# Antibody Fv design against a family 4 glycosyl hydrolase

The target is a bacterial protein of the alpha-galactosidase/6-phospho-beta-glucosidase group (glycosyl hydrolase family 4), possibly a single domain of it.

Target sequence (residues cited without a prefix): MNKITFMGAGSTVFVRNVLGDCMCTQSLRDWEFALYDIDPVRLQESFEIISAMNRTKGGHGKVTAYLGVENRKEALRGGPIRNQRHPSGPL

Starting Fv (H: for heavy, L: for light, each numbered sequentially): VH: EVQLVESGGGLVQPGGSLRLSCAASGFTFEIYEMHWVRKAPGKGLEWVARIDPSDGSTRYADSVKGRFTISADTSKNTAYLQMNSLRAEDTAVYYCSRSNPVLSNAFDYWGQGTLVTVSS VL: DIQMTQSPSSLSASVGDRVTITCRASQDIRNYFAWYQEKPGKAPKLLIYSATLLQSGVPSRFSGSRSGTDFTLTISSLQPEDFATYYCQQSRSLPFTFGQGTKVEIK

Predicted starting complex, target first:
């Protein structure tokens, strides 16, 4: 299954618009949409919003969630496409 | 406001059947995996079964495979546990719960439980 | 299957005591680990998720820690309402498995 991961998946209008477009695009709508954050409140909000959007658009995709630094590598595994909103790390 | 309410427990003879229900409210039912967990008298908690309401995929504990069937009706926000060929060792309080992937799949909400007694 | 070995099976303590309960996983489970409290006649209640994070509404006297596959629940100052049975649980892979439980009793 193809995968796109959103790092720092607290919400912006841009992140929601990108996933909304993916869910309307036949070649992308059945992908895994992985949400990563270190803040459980923000991640919970995003998980519910993006999952509801996926269902409204036909439920073709899989929405997943990953909390915390130790799950960052697993969140990124198998996904060549990333949208970056994480804290500045080793940069 | 999240609520899970189990029903359908009761007394049944060995070899009998029961169907448990778990009515959910206060959250988007289809986006969370639903589980049954039981506690037998004098014993600890035991995971029994899981369903993903989004695609209908299921998993079972070895102790219940072939006898129990978990299902869900997303139009009614309800999960079910069909229990067949019941045995004395199936006597327990049965809880439903959701696993929350944001919380590393912890069971963040539980129903009050429904008692199943399997006895001659 | 992942085994969760919880100890002790029971303990006696007084109000105000510091209580420590331990749990060991048979393999790596990252932070896919939770602590639950169970009181007679009530459903289990989530205390700690992701090994170390406190569930909303749970008093701050509860804390969780992890070292590798060893997990610890600590109650810093035991209160009368804390006399209960505590369960650890791994949520890394199905079947999800629980420790055998720890009953905390009045001394």
């Amino acid at each position: 299954m193809n995968k796109i991961t959103f790092m720092g998946a607290g919400s912006t209008v841009f992140v929601r618009n990108v996933l909304g477009d993916c869910m309307c695009t036949q070649s992308l709508r059945d992908w895994e949409f992985a949400l990563y954050d270190i803040d459980p409140v923000r991640l919970q909000e995003s998980f519910e919003i993006i999952s509801a959007m996926n269902r409204t658009k036909g439920g073709h995709g899989k929405v997943t969630a990953y909390l915390g630094v130790e799950n960052r590598k697993e969140a990124l595994r198998g996904g060549p496409i990333r949208n970056q909103r994480h804290p500045s790390g080793p940069l | 406001e999240v609520q899970l309410v189990e029903s359908g427990g009761g007394l049944v003879q060995p070899g009998g059947s029961l169907r448990l229900s778990c009515a959910a409210s206060g959250f988007t039912f289809e986006i969370y995996e639903m589980h049954w967990v039981r506690k037998a008298p004098g014993k600890g908690l035991e995971w029994v079964a899981r369903i993903d309401p989004s695609d209908g995929s299921t998993r079972y504990a070895d102790s219940v495979k072939g006898r129990f069937t978990i299902s869900a009706d997303t139009s009614k926000n309800t999960a079910y546990l069909q229990m067949n060929s019941l045995r004395a060792e199936d006597t327990a309080v049965y809880y439903c719960s959701r696993s929350n992937p944001v919380l590393s799949n912890a069971f963040d909400y539980w129903g009050q439980g429904t008692l199943v007694t399997v006895s001659s | 299957d992942i085994q969760m070995t919880q100890s002790p099976s029971s303990l006696s303590a007084s109000v105000g005591d510091r209580v420590t309960i331990t749990c060991r996983a048979s393999q790596d489970i990252r932070n896919y680990f939770a602590w639950y409290q169970e009181k007679p006649g009530k459903a289990p209640k989530l205390l700690i998720y992701s090994a170390t994070l406190l569930q909303s509404g749970v008093p701050s006297r509860f804390s969780g820690s992890r070292s590798g596959t060893d997990f610890t629940l600590t109650i810093s100052s035991l209160q009368p309402e804390d006399f209960a049975t505590y369960y650890c649980q791994q949520s890394r892979s199905l079947p999800f498995t629980f420790g055998q439980g720890t009953k905390v009793e009045i001394k």

All structures are computed, and every statement about binding comes from a prediction of the interface, not a measurement.

## Step 1: H:E30W

H:E30W leaves predicted binding about the same. The glutamate in CDR-H1 lies against target R55 and forms a salt bridge with it. Tryptophan gives up the charge pair but covers both R55 and S51, so the added surface may offset the loss. H:E30 stays, and the starting design remains the running best.

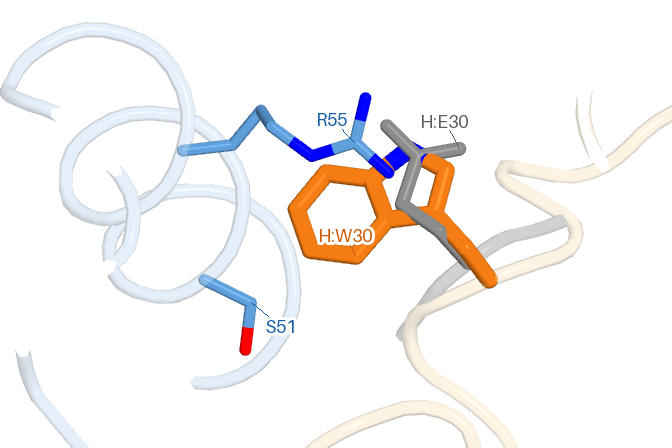
H:E30W beside target S51 and R55, with the old side chain gray, the new one orange and target residues blue. In every panel, a dashed line is a polar contact in that particular model; the text counts only contacts that most of the models share.

## Step 2: H:E33K

With H:E33K, the design ranks better and becomes the running best. Neither side chain makes a lasting contact with the target, so contacts do not explain the gain. The charge reversal might suit a target face that includes E48, E70 and E74, or it might influence the neighbouring loops.

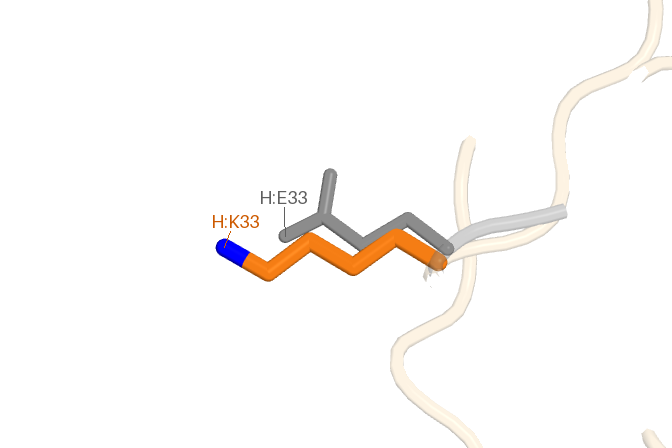
H:E33K, with no target residue near enough to be drawn.

## Step 3: H:P101M + H:V102I + H:S104T

The combination H:P101M + H:V102I + H:S104T ranks far worse and is dropped. In CDR-H3, H:P101 rests on target F47, whereas methionine lies against T64 and A65. Isoleucine at H:102 keeps the valine's contacts with L43, Q44 and F47 but trades P40 for A65 and L67. Serine and threonine at H:104 both only graze N71.

Elsewhere, H:Y32 leaves F47, and hydrogen bonds disappear between L:R30 and N71 and between L:N31 and the L67 backbone. Removing the proline may loosen the loop and disturb the fit around F47, but no single substitution can be blamed.

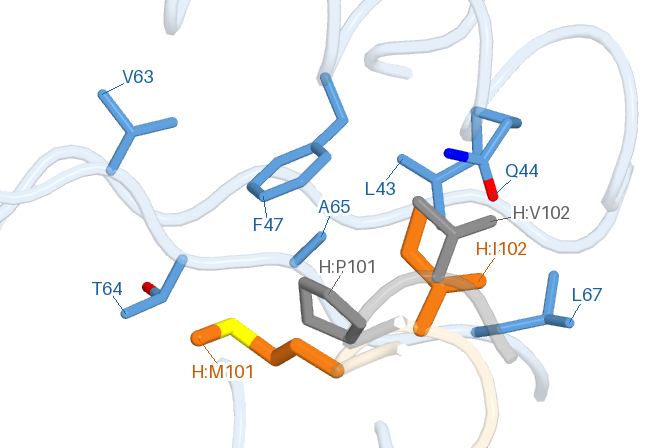
H:P101M and H:V102I with target L43, Q44, F47, V63, T64, A65 and L67.

## Step 4: H:I31F

H:I31F is expected to enhance affinity and joins H:E33K in the running best. The isoleucine in CDR-H1 touches target F47, E48 and S51. Phenylalanine sits farther along the same helix, against S51, A52 and R55. A flat ring plausibly suits this patch, where the small serine and alanine leave room and the arginine offers a long side chain to lie against.

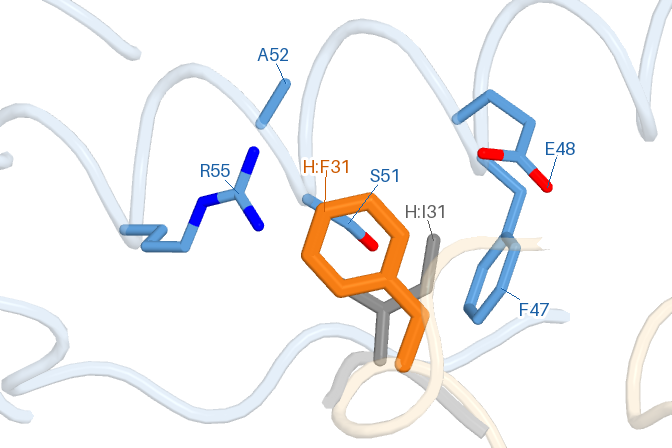
H:I31F with target F47, E48, S51, A52 and R55.

## Step 5: L:N31Y

Predicted binding is weaker with L:N31Y, which is not kept. The asparagine in CDR-L1 contacts target E70 and hydrogen-bonds to both N71 and the backbone of L67. Tyrosine retains only the E70 contact.

The surroundings shift too: L:R30 and L:Y32 lose their hold on N71, and L:Y49 leaves P40. In return, H:F31 reaches E48, H:V102 reaches A65, and L:R30 forms a salt bridge with E74. These gains apparently cannot replace a short amide that fits the target's polar groups.

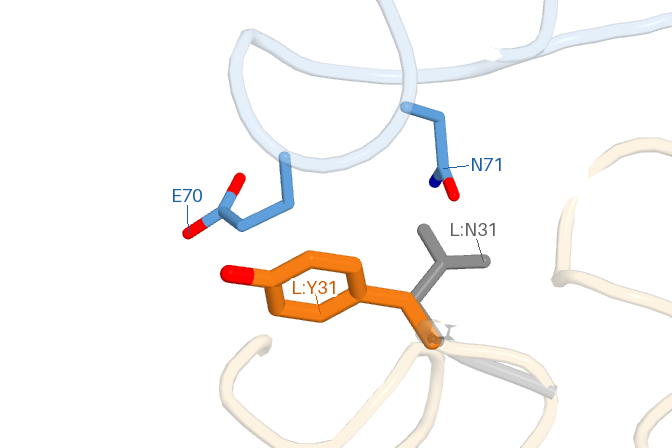
L:N31Y near target E70 and N71, with the old binder overlaid on the new pose.

## Step 6: H:V102M

H:V102M ranks far worse, and valine stays. It nestles among target L43, Q44 and F47, while the methionine design cannot be placed on the target reliably. Both residues are hydrophobic, so shape is the likelier issue: a long, flexible side chain may not fit where a compact, branched one does.

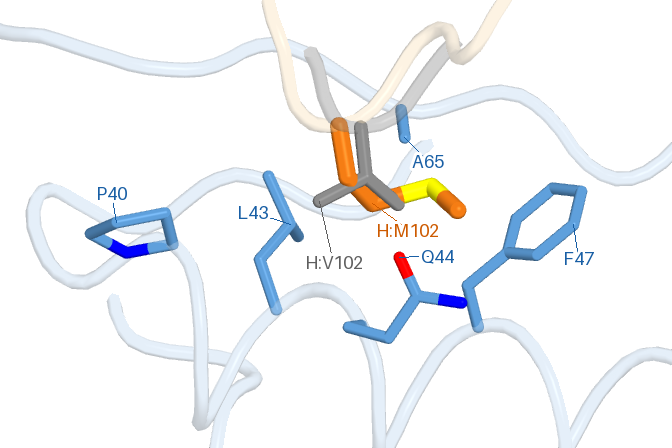
H:V102M with target P40, L43, Q44, F47 and A65.

## Step 7: L:R30M

L:R30M is expected to reduce affinity and is set aside. The CDR-L1 arginine hydrogen-bonds to target N71 and lies against E74, but methionine only skims E70, N71 and E74. L:R92 picks up a salt bridge with E74, while the bond from L:N31 to the L67 backbone and the contact of L:Y49 with P40 are lost. This polar, acidic loop seems to prefer a positively charged hydrogen-bond donor to a nonpolar chain of similar reach.

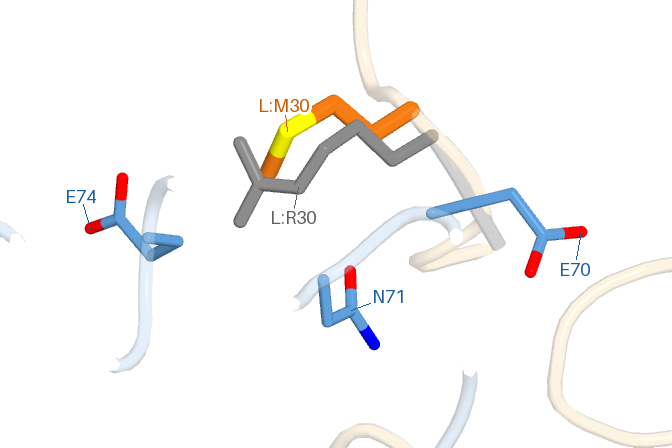
L:R30M with target E70, N71 and E74.

## Step 8: H:F31T + H:D55Q + H:S104V

Together, H:F31T + H:D55Q + H:S104V make predicted binding much weaker, so none is carried forward. Threonine at H:31 touches target F47 and hydrogen-bonds to R55, but no longer covers S51 and A52. H:55, in CDR-H2, has no stable target contact in either form. Valine at H:104 presses on L67, which serine only brushes.

H:T28 gains contact with R55, and L:N31 swaps its bond to the L67 backbone for one to E70, while L:R30 leaves E74. Losing the ring that helps in step 4 probably contributes, though crowding at L67 could also matter.

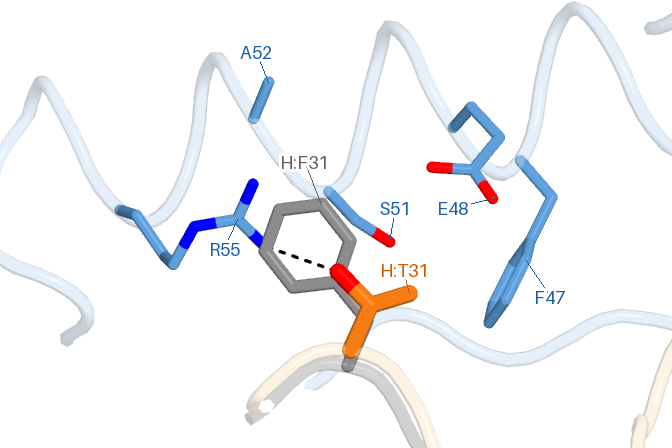
H:F31T with target F47, E48, S51, A52 and R55.

## Step 9: L:Y32L

The design carrying L:Y32L ranks worse and is discarded. The CDR-L1 tyrosine lies against target N71, whereas leucine makes no sustained contact. L:R30 exchanges its N71 hydrogen bond for a salt bridge with E74, L:N31 loses the L67 backbone, and L:Y49 leaves P40, although H:F31 gains E48. The ring may therefore help hold its neighbours in place as well as touching the target.

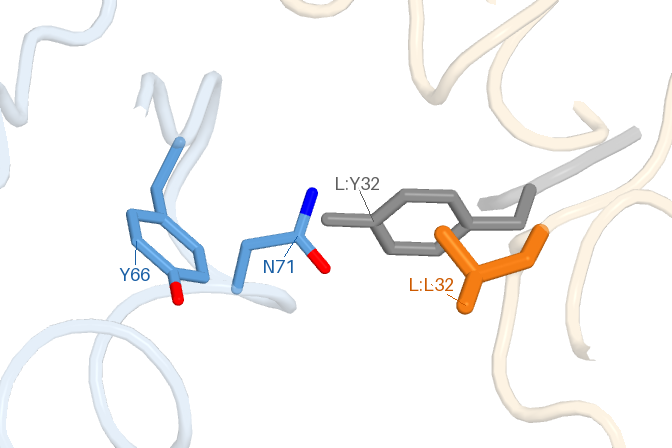
L:Y32L with target Y66 and N71.

## Step 10: L:N31K

L:N31K is expected to reduce affinity sharply, and asparagine is retained. Lysine touches target E70 but forms no salt bridge with it, and the hydrogen bonds to N71 and the L67 backbone vanish. The surrounding gains and losses match those of step 5, leaving unexplained why lysine fares worse than tyrosine. Both results suggest that the amide's length and hydrogen-bonding geometry matter more here than bulk or charge.

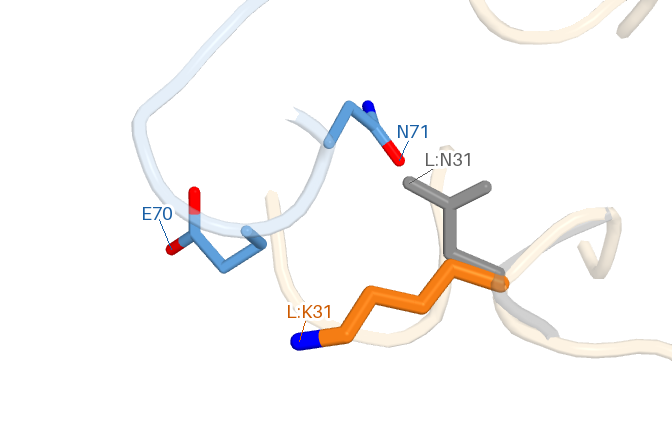
L:N31K near target E70 and N71, with the old binder superposed on the new pose.

## Step 11: L:Y32M

With L:Y32M, predicted binding weakens, leaving the running best unchanged. Methionine does not maintain the tyrosine's contact with target N71. Again H:F31 gains E48, L:N31 loses the L67 backbone and L:Y49 loses P40. This time L:R30 keeps its bond to N71, so that bond alone does not seem enough to preserve the fit.

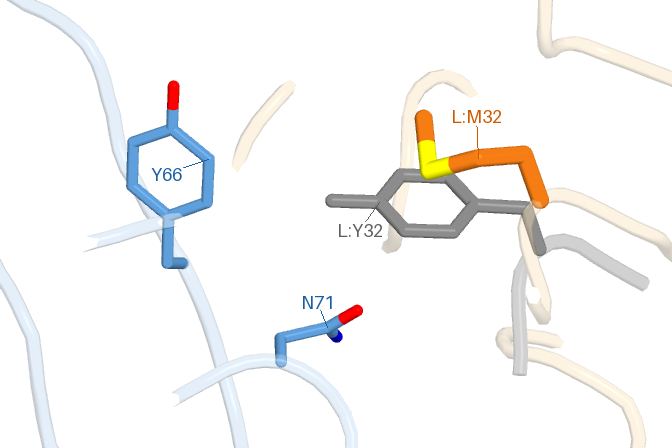
L:Y32M with target Y66 and N71.

## Step 12: L:Y32V

L:Y32V ranks worse than the running best and is not adopted. Valine also fails to hold target N71, and L:N31 loses both E70 and the L67 backbone. L:R30 trades N71 for a salt bridge with E74, and H:F31 gains E48. With leucine, methionine and valine all falling short, the position appears to need the tyrosine's reach or flat face, beyond simple hydrophobicity.

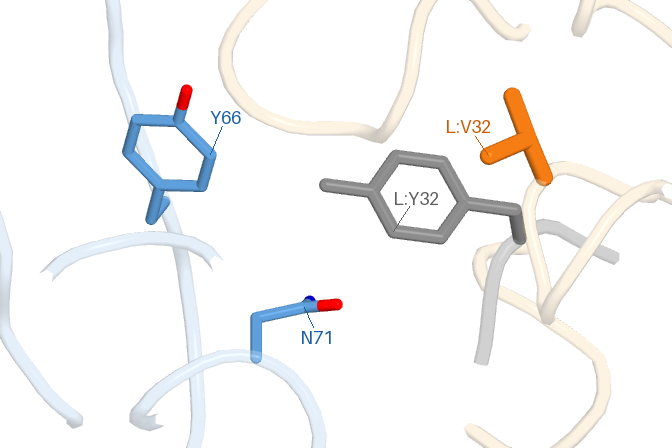
L:Y32V with target Y66 and N71.

## Step 13: H:F31L + H:Y32Q + H:V102I

Predicted binding is far weaker for H:F31L + H:Y32Q + H:V102I, and the set is dropped. The model finds no dependable pose, so new contacts cannot be read. The original residues span one target helix: H:F31 covers S51, A52 and R55, H:Y32 hydrogen-bonds to Q44 and E48 while lying against F47 and E48, and H:V102 meets L43, Q44 and F47. Altering them together probably undermines this grip. H:V102I features in step 3 as well, but is never tested alone.

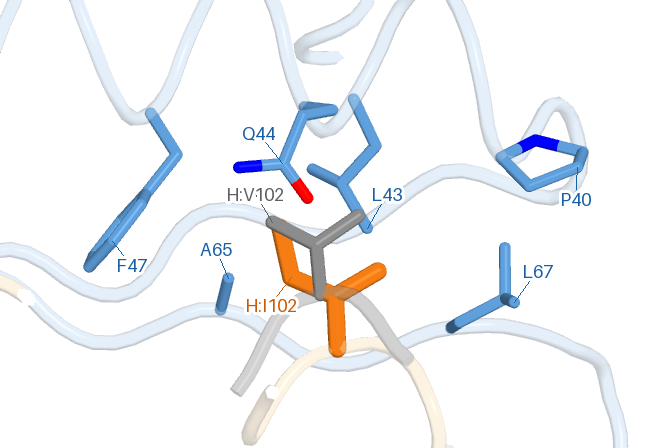
H:V102I with target P40, L43, Q44, F47, A65 and L67.

## Step 14: H:S104T + H:F107L + L:Y49F

H:S104T + H:F107L + L:Y49F ranks better and becomes the running best. Threonine at H:104 lightly touches target L67 and N71, where serine brushes only L67. H:107, in CDR-H3, has no persistent target contact before or after. At framework position L:49, phenylalanine keeps the tyrosine's contacts with P40 and L67.

Dropping a hydroxyl beside these nonpolar residues could be favorable, as could a subtle adjustment of CDR-H3. The contacts change too little to explain the gain, and the credit belongs to the set.

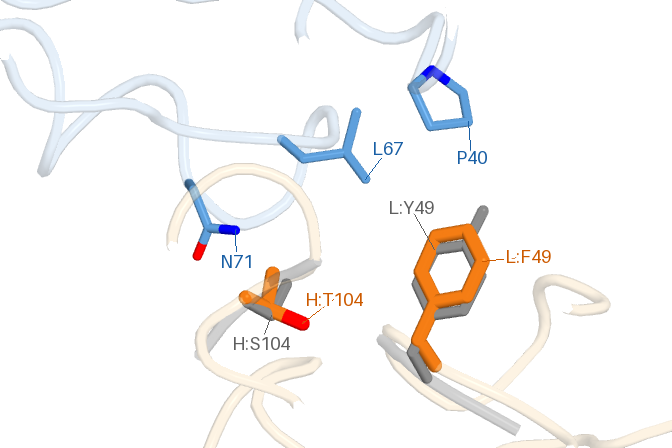
L:Y49F and H:S104T with target P40, L67 and N71.

## Step 15: H:T104Q

H:T104Q is expected to lower affinity, so threonine stays. Glutamine makes firmer contact with target N71, but L:R30 loses N71 and E70, and L:N31 loses its bond to the L67 backbone. L:R30 instead pairs with E74, close to the like charge of target R77. The longer side chain at H:104 seems to displace CDR-L1 from its preferred partners.

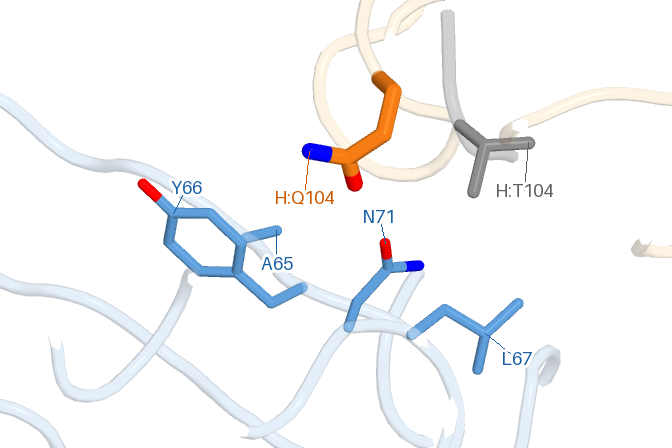
H:T104Q with target A65, Y66, L67 and N71.

## The resulting design

The best design overall comes from step 14 and carries H:I31F + H:E33K + H:S104T + H:F107L + L:Y49F. It ranks far better than the start, and its interface is predicted with confidence.

Final Fv: VH: EVQLVESGGGLVQPGGSLRLSCAASGFTFEFYKMHWVRKAPGKGLEWVARIDPSDGSTRYADSVKGRFTISADTSKNTAYLQMNSLRAEDTAVYYCSRSNPVLTNALDYWGQGTLVTVSS VL: DIQMTQSPSSLSASVGDRVTITCRASQDIRNYFAWYQEKPGKAPKLLIFSATLLQSGVPSRFSGSRSGTDFTLTISSLQPEDFATYYCQQSRSLPFTFGQGTKVEIK

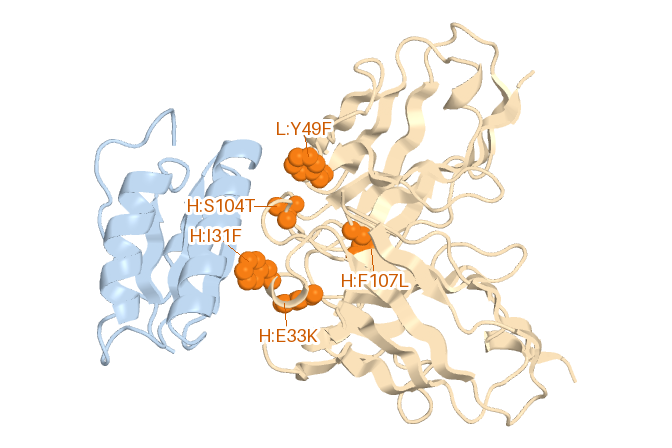
The final complex, with the target pale blue, the binder pale orange and side chains that differ from the start as orange spheres.

## What this target wants from a binder

On the target helix running through Q44, F47 and R55, the predictions favor an aromatic ring at H:31 over S51, A52 and R55, and a compact valine at H:102 against L43, Q44 and F47. The best design also retains H:Y32, bonded to Q44 and E48, H:N100, bonded to Q44, and H:P101 against F47, though none is varied alone. H:30 accepts glutamate or tryptophan beside R55.

Around L67, E70 and N71, the predictions favor arginine at L:30, asparagine at L:31 and tyrosine at L:32. The hydrogen bond from L:N31 to the L67 backbone is repeatedly missing in designs that rank worse, and a new salt bridge to E74 never makes up for it. Nonpolar L:F49 and L:L53 cover P40. Just outside the main contacts, lysine is favored over glutamate at H:33, and threonine over glutamine at H:104.

The predictions argue against methionine at H:102 or L:30, long or bulky replacements at L:31, aliphatic residues at L:32, and changing several helix-contacting residues at once.